Designing a minibinder against a bacterial TrmH family RNA methyltransferase

Target sequence: MSRESGYLGIGVYNGKRTHNFGAIIRTARVFGADFVFSVGHRNPQEQSSIGAELTLPLFHFETIEAFIGSIPVNAQLVCVELATQAQDIRSYAHPSRAVYLLGPEDGALPSSILRRHDTLLLPGAHPLNLAMAATVVLYDRWFKGPQPLP

Starting binder sequence: SSDGVEVSVSIKKSEKGGKKSITVAIKLKEGDVELNMDFNFLQDKDKDKDKFRVIEVITSEKGPLTPEIKELQNKIMSMKDADSLLKYLESL

Predicted starting complex, target first:
Amino acid sequence: MSRESGYLGIGVYNGKRTHNFGAIIRTARVFGADFVFSVGHRNPQEQSSIGAELTLPLFHFETIEAFIGSIPVNAQLVCVELATQAQDIRSYAHPSRAVYLLGPEDGALPSSILRRHDTLLLPGAHPLNLAMAATVVLYDRWFKGPQPLP
Amino acid sequence: SSDGVEVSVSIKKSEKGGKKSITVAIKLKEGDVELNMDFNFLQDKDKDKDKFRVIEVITSEKGPLTPEIKELQNKIMSMKDADSLLKYLESL
């Protein structure tokens, strides 16, 4: 039995590719996330349909300020940048209550957010697509934490 | 709350293809600052309780959010089913 209830969210900032968001929702369900979110861009038809089928709540925030304001004080925001030097995920100790925000493939998270929060780098010769990055982050978190017995 | 945050709630029930849903639209307003939260709930397929679980929440805002609105936002967005949300809103 976990001593504390978990809190695990994952989402994207200004993601414009609808099929990536659907894949993120599916991988979030695989690794036991409590919710998925988007900041900025939204595709309501795909989001609602996939969430209903996978029993996973979806949140949409118009601005990053609204998103930040929604994070509980006892949860930590962890940023993931696909092409920027940051803390290597391989040695990262994930917070027990975490919300992961993925930066867009063709842009960056706001620098003010990156300076105030842990930022992970997924090492590799080339940047991963968003859904693959989400899967790597969630698997790494699962691997390093308490795991349900098969 | 008595803090001058105005709370408006609109509820719409619908049925499409045999599936029941509830939309709860919440507006928090303090002066020129607004936060809108549209909750979409779907009937749980577990038929023994008639529960409506959250499937989507959409937010939009006008102006910089105040601490009072952020506190209400945090509490409102922690609700995972329609009964819990509506009971909390009635307590305001």

Nothing here has been tested at the bench: all structures and effects on binding are computed predictions.

1. Problem: Is the variant with glutamine in place of Ile55 and phenylalanine in place of Met77 predicted to bind worse than the starting design? Solution: Yes, it is worse. In the binder's fourth strand, position 55 keeps its backbone hydrogen bonding to target Leu58 and adds contact with Leu54. In the binder's first helix, Phe77 still meets target Phe59 and Phe61 and also reaches Ser70. Binder Arg53 loses target Thr55, but the contacts offer no clear explanation. Both changes are dropped.

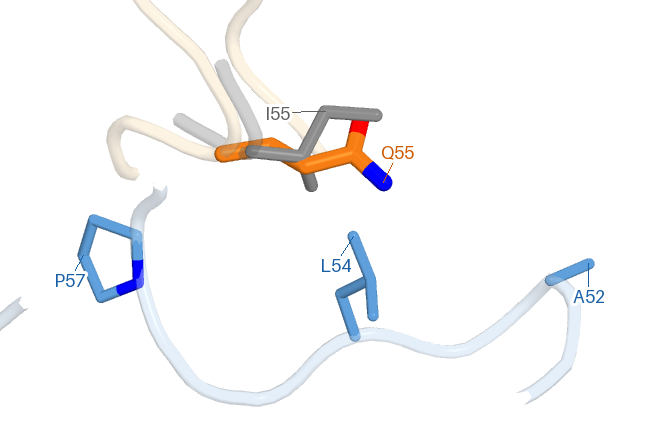
Glutamine (orange) in place of binder Ile55 (gray), with target Ala52, Leu54 and Pro57 in blue. The close-ups each come from a single predicted structure, whose polar contacts are dashed; the text follows the consensus of the predictions, so the two can differ.

2. Problem: Could you say whether isoleucine in place of Met77 is likely to hurt the interaction? Solution: No, it is predicted to help. Both side chains rest against target Phe59 and Phe61, and binder Asn74 gains a hydrogen bond to the backbone of target Gly69. Branched and less flexible than methionine, isoleucine may fit this aromatic patch more snugly. This becomes the best design so far.

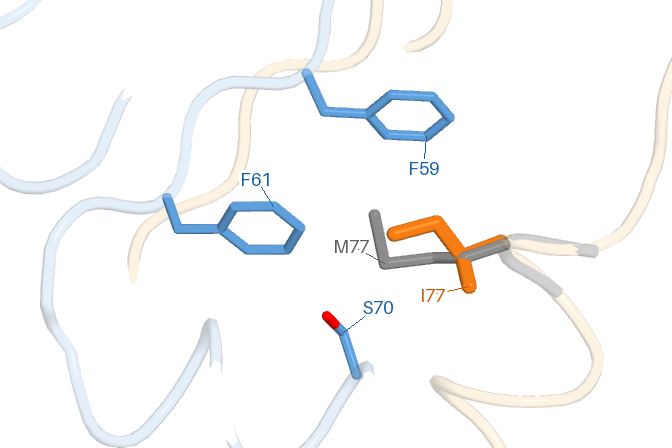
Isoleucine in place of binder Met77, with target Phe59, Phe61 and Ser70.

3. Problem: Identify the impact on binding strength of histidine in place of Leu65 and alanine in place of Ile77. Solution: Predicted strength falls sharply. Leu65, in a binder loop, lies against target Ala66, whereas histidine finds no lasting partner. Ala77 only grazes target Phe59 and loses Phe61. Hydrogen bonds from binder Thr59 and Glu61 to target His60 and Glu62 also disappear. Lost hydrophobic contact at either position could be responsible, and neither change stays.

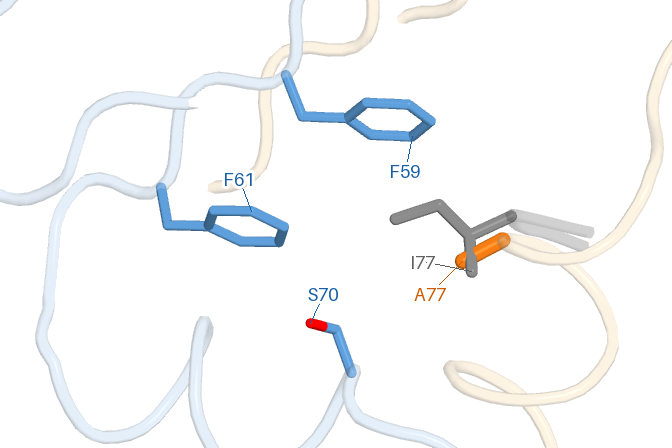
Alanine in place of binder Ile77, with target Phe59, Phe61 and Ser70.

4. Problem: Would tyrosine in place of Ile58 and glutamine in place of Asn74 likely compromise the binder's hold? Solution: Unlikely; the modelled hold tightens. On the fourth strand, Tyr58 meets target Arg42 and His60, as isoleucine does. In the helix, Gln74 trades the hydrogen bond to target Gly69 for light contact along Gly69 to Pro72, while binder Glu56 loses its salt bridge to Arg42. These contacts do not explain the gain, and neither change can take sole credit. Both are carried forward.

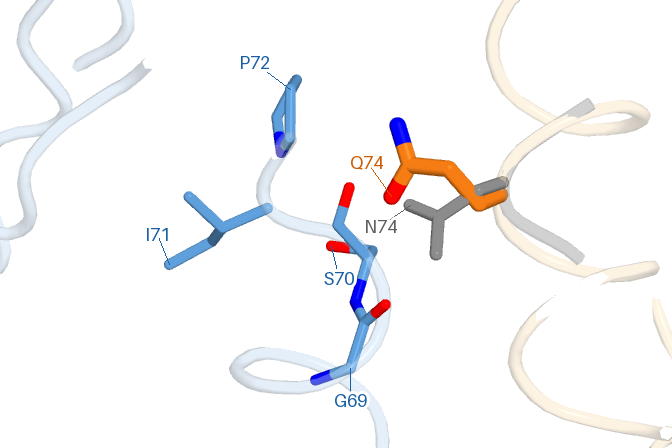
Glutamine in place of binder Asn74, with target Gly69, Ser70, Ile71 and Pro72.

5. Problem: How do alanine in place of Glu61 and methionine in place of Gln74 change affinity? Solution: They are predicted to lower it greatly. The variant cannot be placed reliably on the target, so its contacts are unknown. Alanine cannot make Glu61's side-chain hydrogen bond to target Thr63, and methionine removes a polar amide beside the target's Gly69 to Pro72 stretch. Either loss might matter, and both changes are discarded.

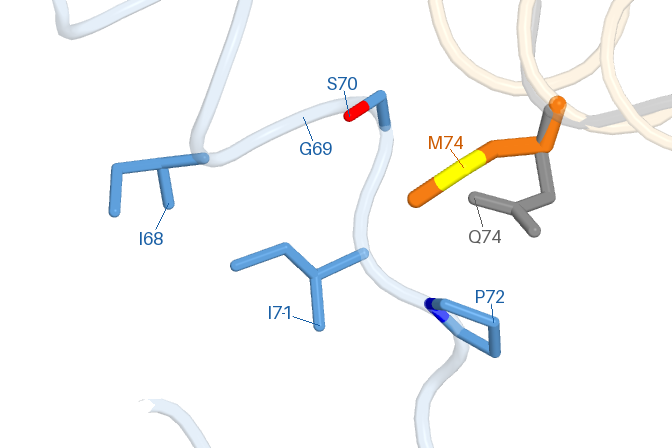
Methionine in place of binder Gln74, laid onto the earlier design's pose, with target Ile68 through Pro72.

6. Problem: Is the variant with tyrosine in place of Arg53 expected to bind worse than the best design so far? Solution: No, it is about equivalent. Arg53, on the fourth strand, hydrogen bonds to the backbone of target Ala52 and leans on Thr55, while tyrosine makes no persistent contact. Those interactions therefore seem to contribute little. With nothing gained, arginine stays.

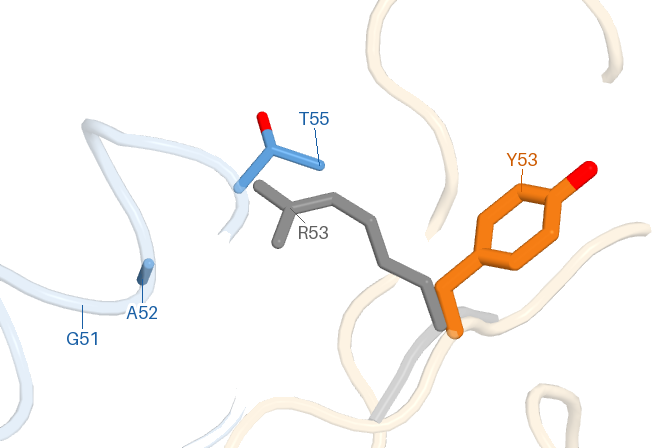
Tyrosine in place of binder Arg53, with target Gly51, Ala52 and Thr55.

7. Problem: Could you tell me whether methionine in place of Ile77 is likely to hurt the interaction? Solution: Yes, the prediction is that it does. Methionine touches the same target rings, Phe59 and Phe61, and binder Glu56 even gains contact with target Leu58. As in trial 2, the difference probably lies in side-chain shape and flexibility, since the partners are the same. Ile77 remains.

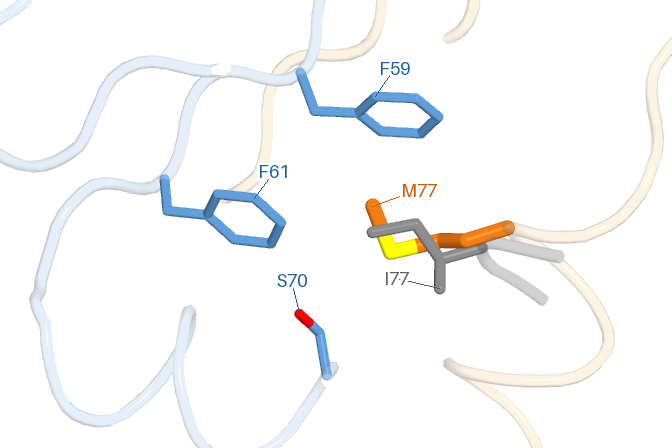
Methionine in place of binder Ile77, with target Phe59, Phe61 and Ser70.

8. Problem: Identify the effect on binding strength of aspartate in place of Tyr58 and tyrosine in place of Glu61. Solution: Computed strength drops steeply, and no dependable bound arrangement emerges. The pair removes the ring lying against target Arg42 and His60 along with the carboxylate bonded to target Thr63. Aspartate also tends to be a poor strand former, which might unsettle the binder's fourth strand. The effects cannot be separated, and neither change is kept.

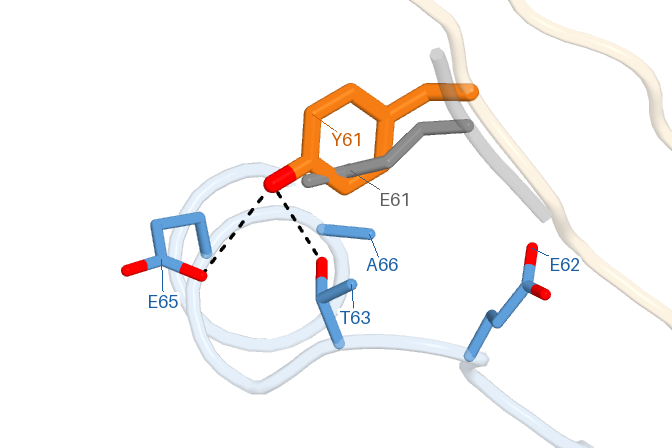
Tyrosine in place of binder Glu61, with target Glu62, Thr63, Glu65 and Ala66.

9. Problem: Would tryptophan in place of Glu56 likely compromise the binder's hold? Solution: Yes, the predicted hold weakens. Glu56, on the fourth strand, only brushes target Ser48 and Leu58, while tryptophan makes fuller contact with Leu58. That does not explain the decline, though this site may simply prefer a carboxylate to a bulky ring. Glu56 stays.

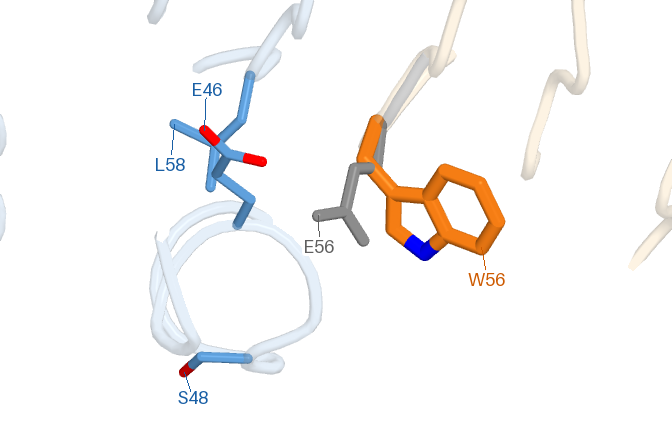
Tryptophan in place of binder Glu56, with target Glu46, Ser48 and Leu58.

10. Problem: How do alanine in place of Arg53 and valine in place of Ile77 change affinity? Solution: Modelled affinity is much lower. Ala53 gives up target Ala52 and Thr55, and Val77 loses target Phe61 and scarcely reaches Phe59. Since trial 6 sheds the same Arg53 contacts harmlessly, suspicion falls on valine being too short, although this trial does not isolate it. Both changes are left behind.

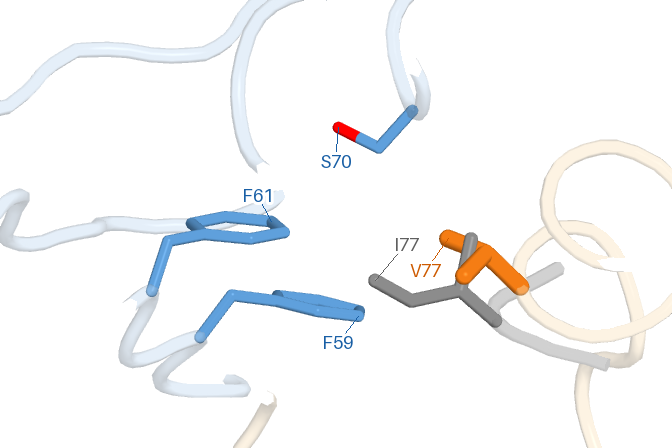
Valine in place of binder Ile77, with target Phe59, Phe61 and Ser70.

11. Problem: Is the variant with phenylalanine in place of Leu42 and glutamine in place of Glu61 predicted to bind worse than the best design so far? Solution: Yes, it is. On the binder's third strand, Phe42 loses leucine's faint contact with target Ala52. Gln61 keeps the hydrogen bond to target Thr63, adds others to Glu62 and Ala66, and removes a negative charge near target Glu65. That looks favorable, so the contacts leave the result unexplained. Neither change is adopted.

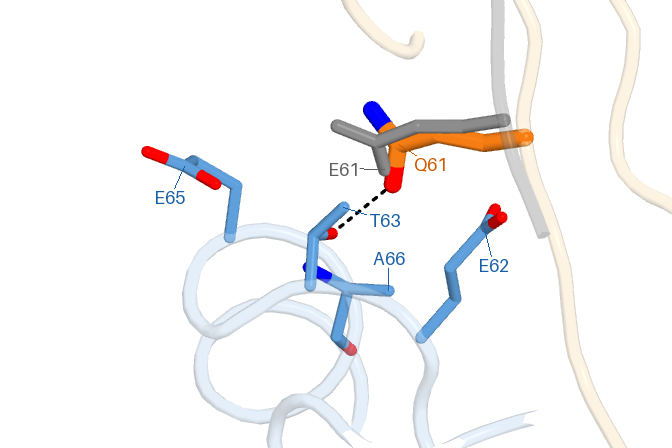
Glutamine in place of binder Glu61, with target Glu62, Thr63, Glu65 and Ala66.

12. Problem: Could you let me know whether alanine in place of Gln74 is likely to hurt the interaction? Solution: Yes, it is predicted to. Alanine still skims target Gly69 and Ser70 but falls short of Ile71 and Pro72, and binder Tyr58 loses contact with target Arg42. Glutamine's reach and polar tip appear useful here, even though its contacts are light. Gln74 is retained.

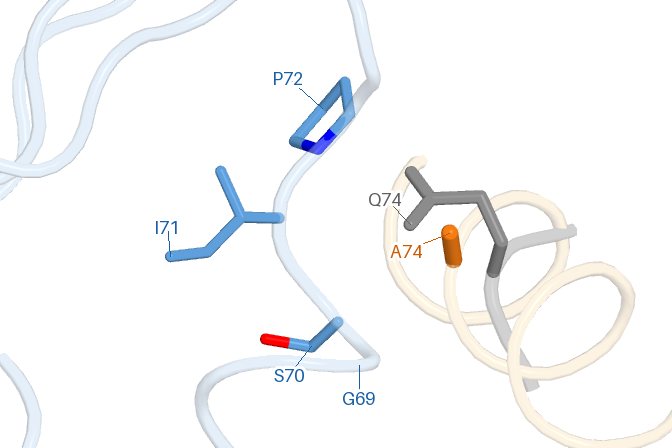
Alanine in place of binder Gln74, with target Gly69, Ser70, Ile71 and Pro72.

13. Problem: Identify the impact on binding strength of phenylalanine in place of Val54 and asparagine in place of Glu56. Solution: Expected strength decreases greatly. Phe54, on the fourth strand, keeps valine's contact with target Pro57 and extends to Phe59, and Asn56 settles against target Leu58. Meanwhile binder Ile77 loses target Phe61. The new ring may crowd the aromatic patch, or the lost charge at position 56 may matter. Both changes are dropped.

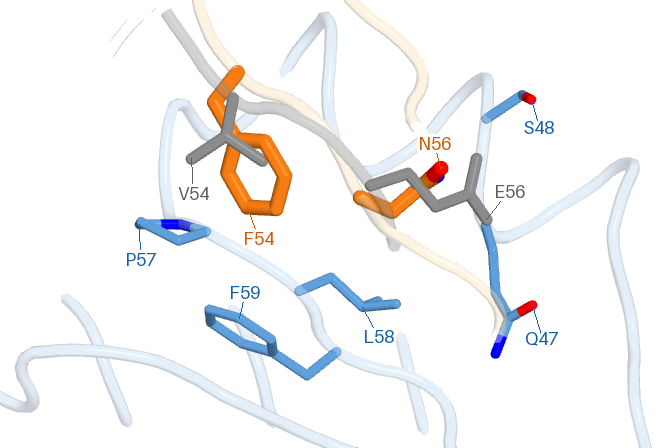
Phenylalanine and asparagine in place of binder Val54 and Glu56, with target Gln47, Ser48, Pro57, Leu58 and Phe59.

14. Problem: Would isoleucine in place of Thr59 and arginine in place of Lys80 likely compromise the binder's hold? Solution: Unlikely; the hold is predicted to tighten. Ile59 keeps the fourth strand's backbone hydrogen bonds to target His60 and Glu62 and offers target Phe61 a more hydrophobic neighbor. In a binder loop, Arg80 reaches target Pro57, where lysine has no stable contact. Binder Glu56 and Gln74 engage target Leu58 and Ile71, respectively. Ile77 again loses Phe61, so that loss alone probably does not explain trial 13. Either change may supply the gain, and both are carried forward.

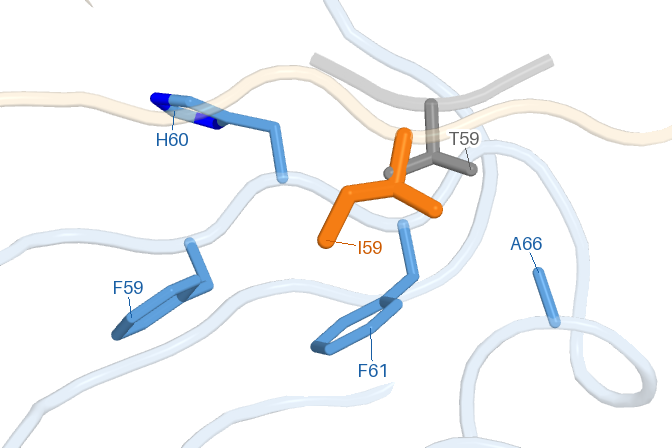
Isoleucine in place of binder Thr59, with target Phe59, His60, Phe61 and Ala66.

15. Problem: How do proline in place of Asn40 and asparagine in place of Arg80 change affinity? Solution: They lower predicted affinity substantially. Asn80 loses target Pro57, and the binder shifts position, parting its Val54, Glu56 and Ser60 from target Pro57, His60 and Glu62, respectively. New contacts elsewhere evidently do not compensate. Position 40 has no steady target contact either way, but proline lacks a backbone amide hydrogen and could distort the binder's third strand. Neither change is kept.

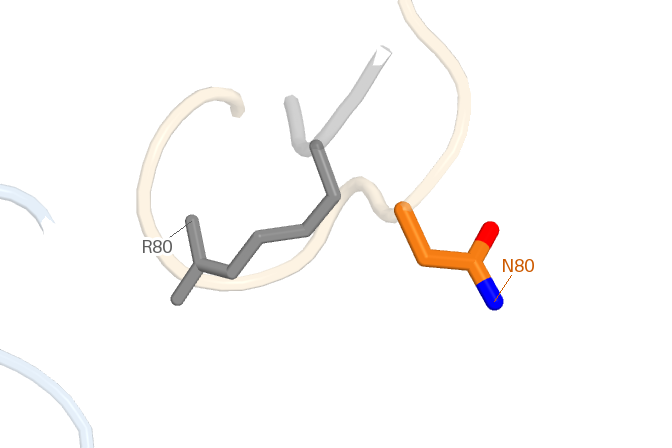
Asparagine in place of binder Arg80, with the old binder laid onto the new pose and no target residue near enough to draw.

The best design overall comes from trial 14 and is predicted to bind far better than the start. It carries Tyr58, Ile59, Gln74, Ile77 and Arg80.

Final binder sequence: SSDGVEVSVSIKKSEKGGKKSITVAIKLKEGDVELNMDFNFLQDKDKDKDKFRVIEVYISEKGPLTPEIKELQQKIISMRDADSLLKYLESL

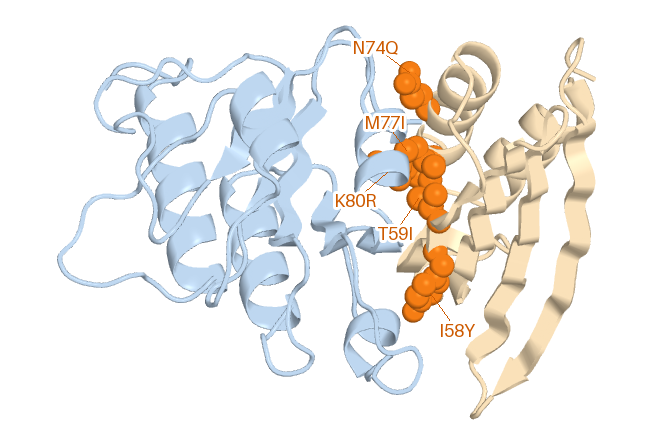
The final complex, with the target pale blue, the binder pale orange and side chains that differ from the start as orange spheres.

For this target, the predictions favor a binder strand that pairs, backbone to backbone, with target Leu58, His60 and Glu62 through binder positions 55, 57 and 59. Around that pairing they favor medium-sized, branched hydrophobic side chains: Val54 against target Pro57, Val57 and Ile77 against Phe59, and Ile59 against Phe61. At position 77, isoleucine beats methionine directly, and variants carrying alanine, valine or phenylalanine all fare worse, though each includes another change.

Polar positions also appear to matter. The predictions favor Gln74, which in the final model hydrogen bonds to the backbone of target Gly69 and Ile71, along with Glu56 near target His60 and Glu61 at target Thr63. Tyr58 beside target His60 and Arg80 beside Pro57 belong to improved designs, although neither is tested alone, while position 53 tolerates tyrosine. The predictions argue against shrinking positions 74 and 77, putting bulky rings at 54 or 56, introducing proline or aspartate into the binder's strands, and assuming that added contacts alone mean a tighter hold.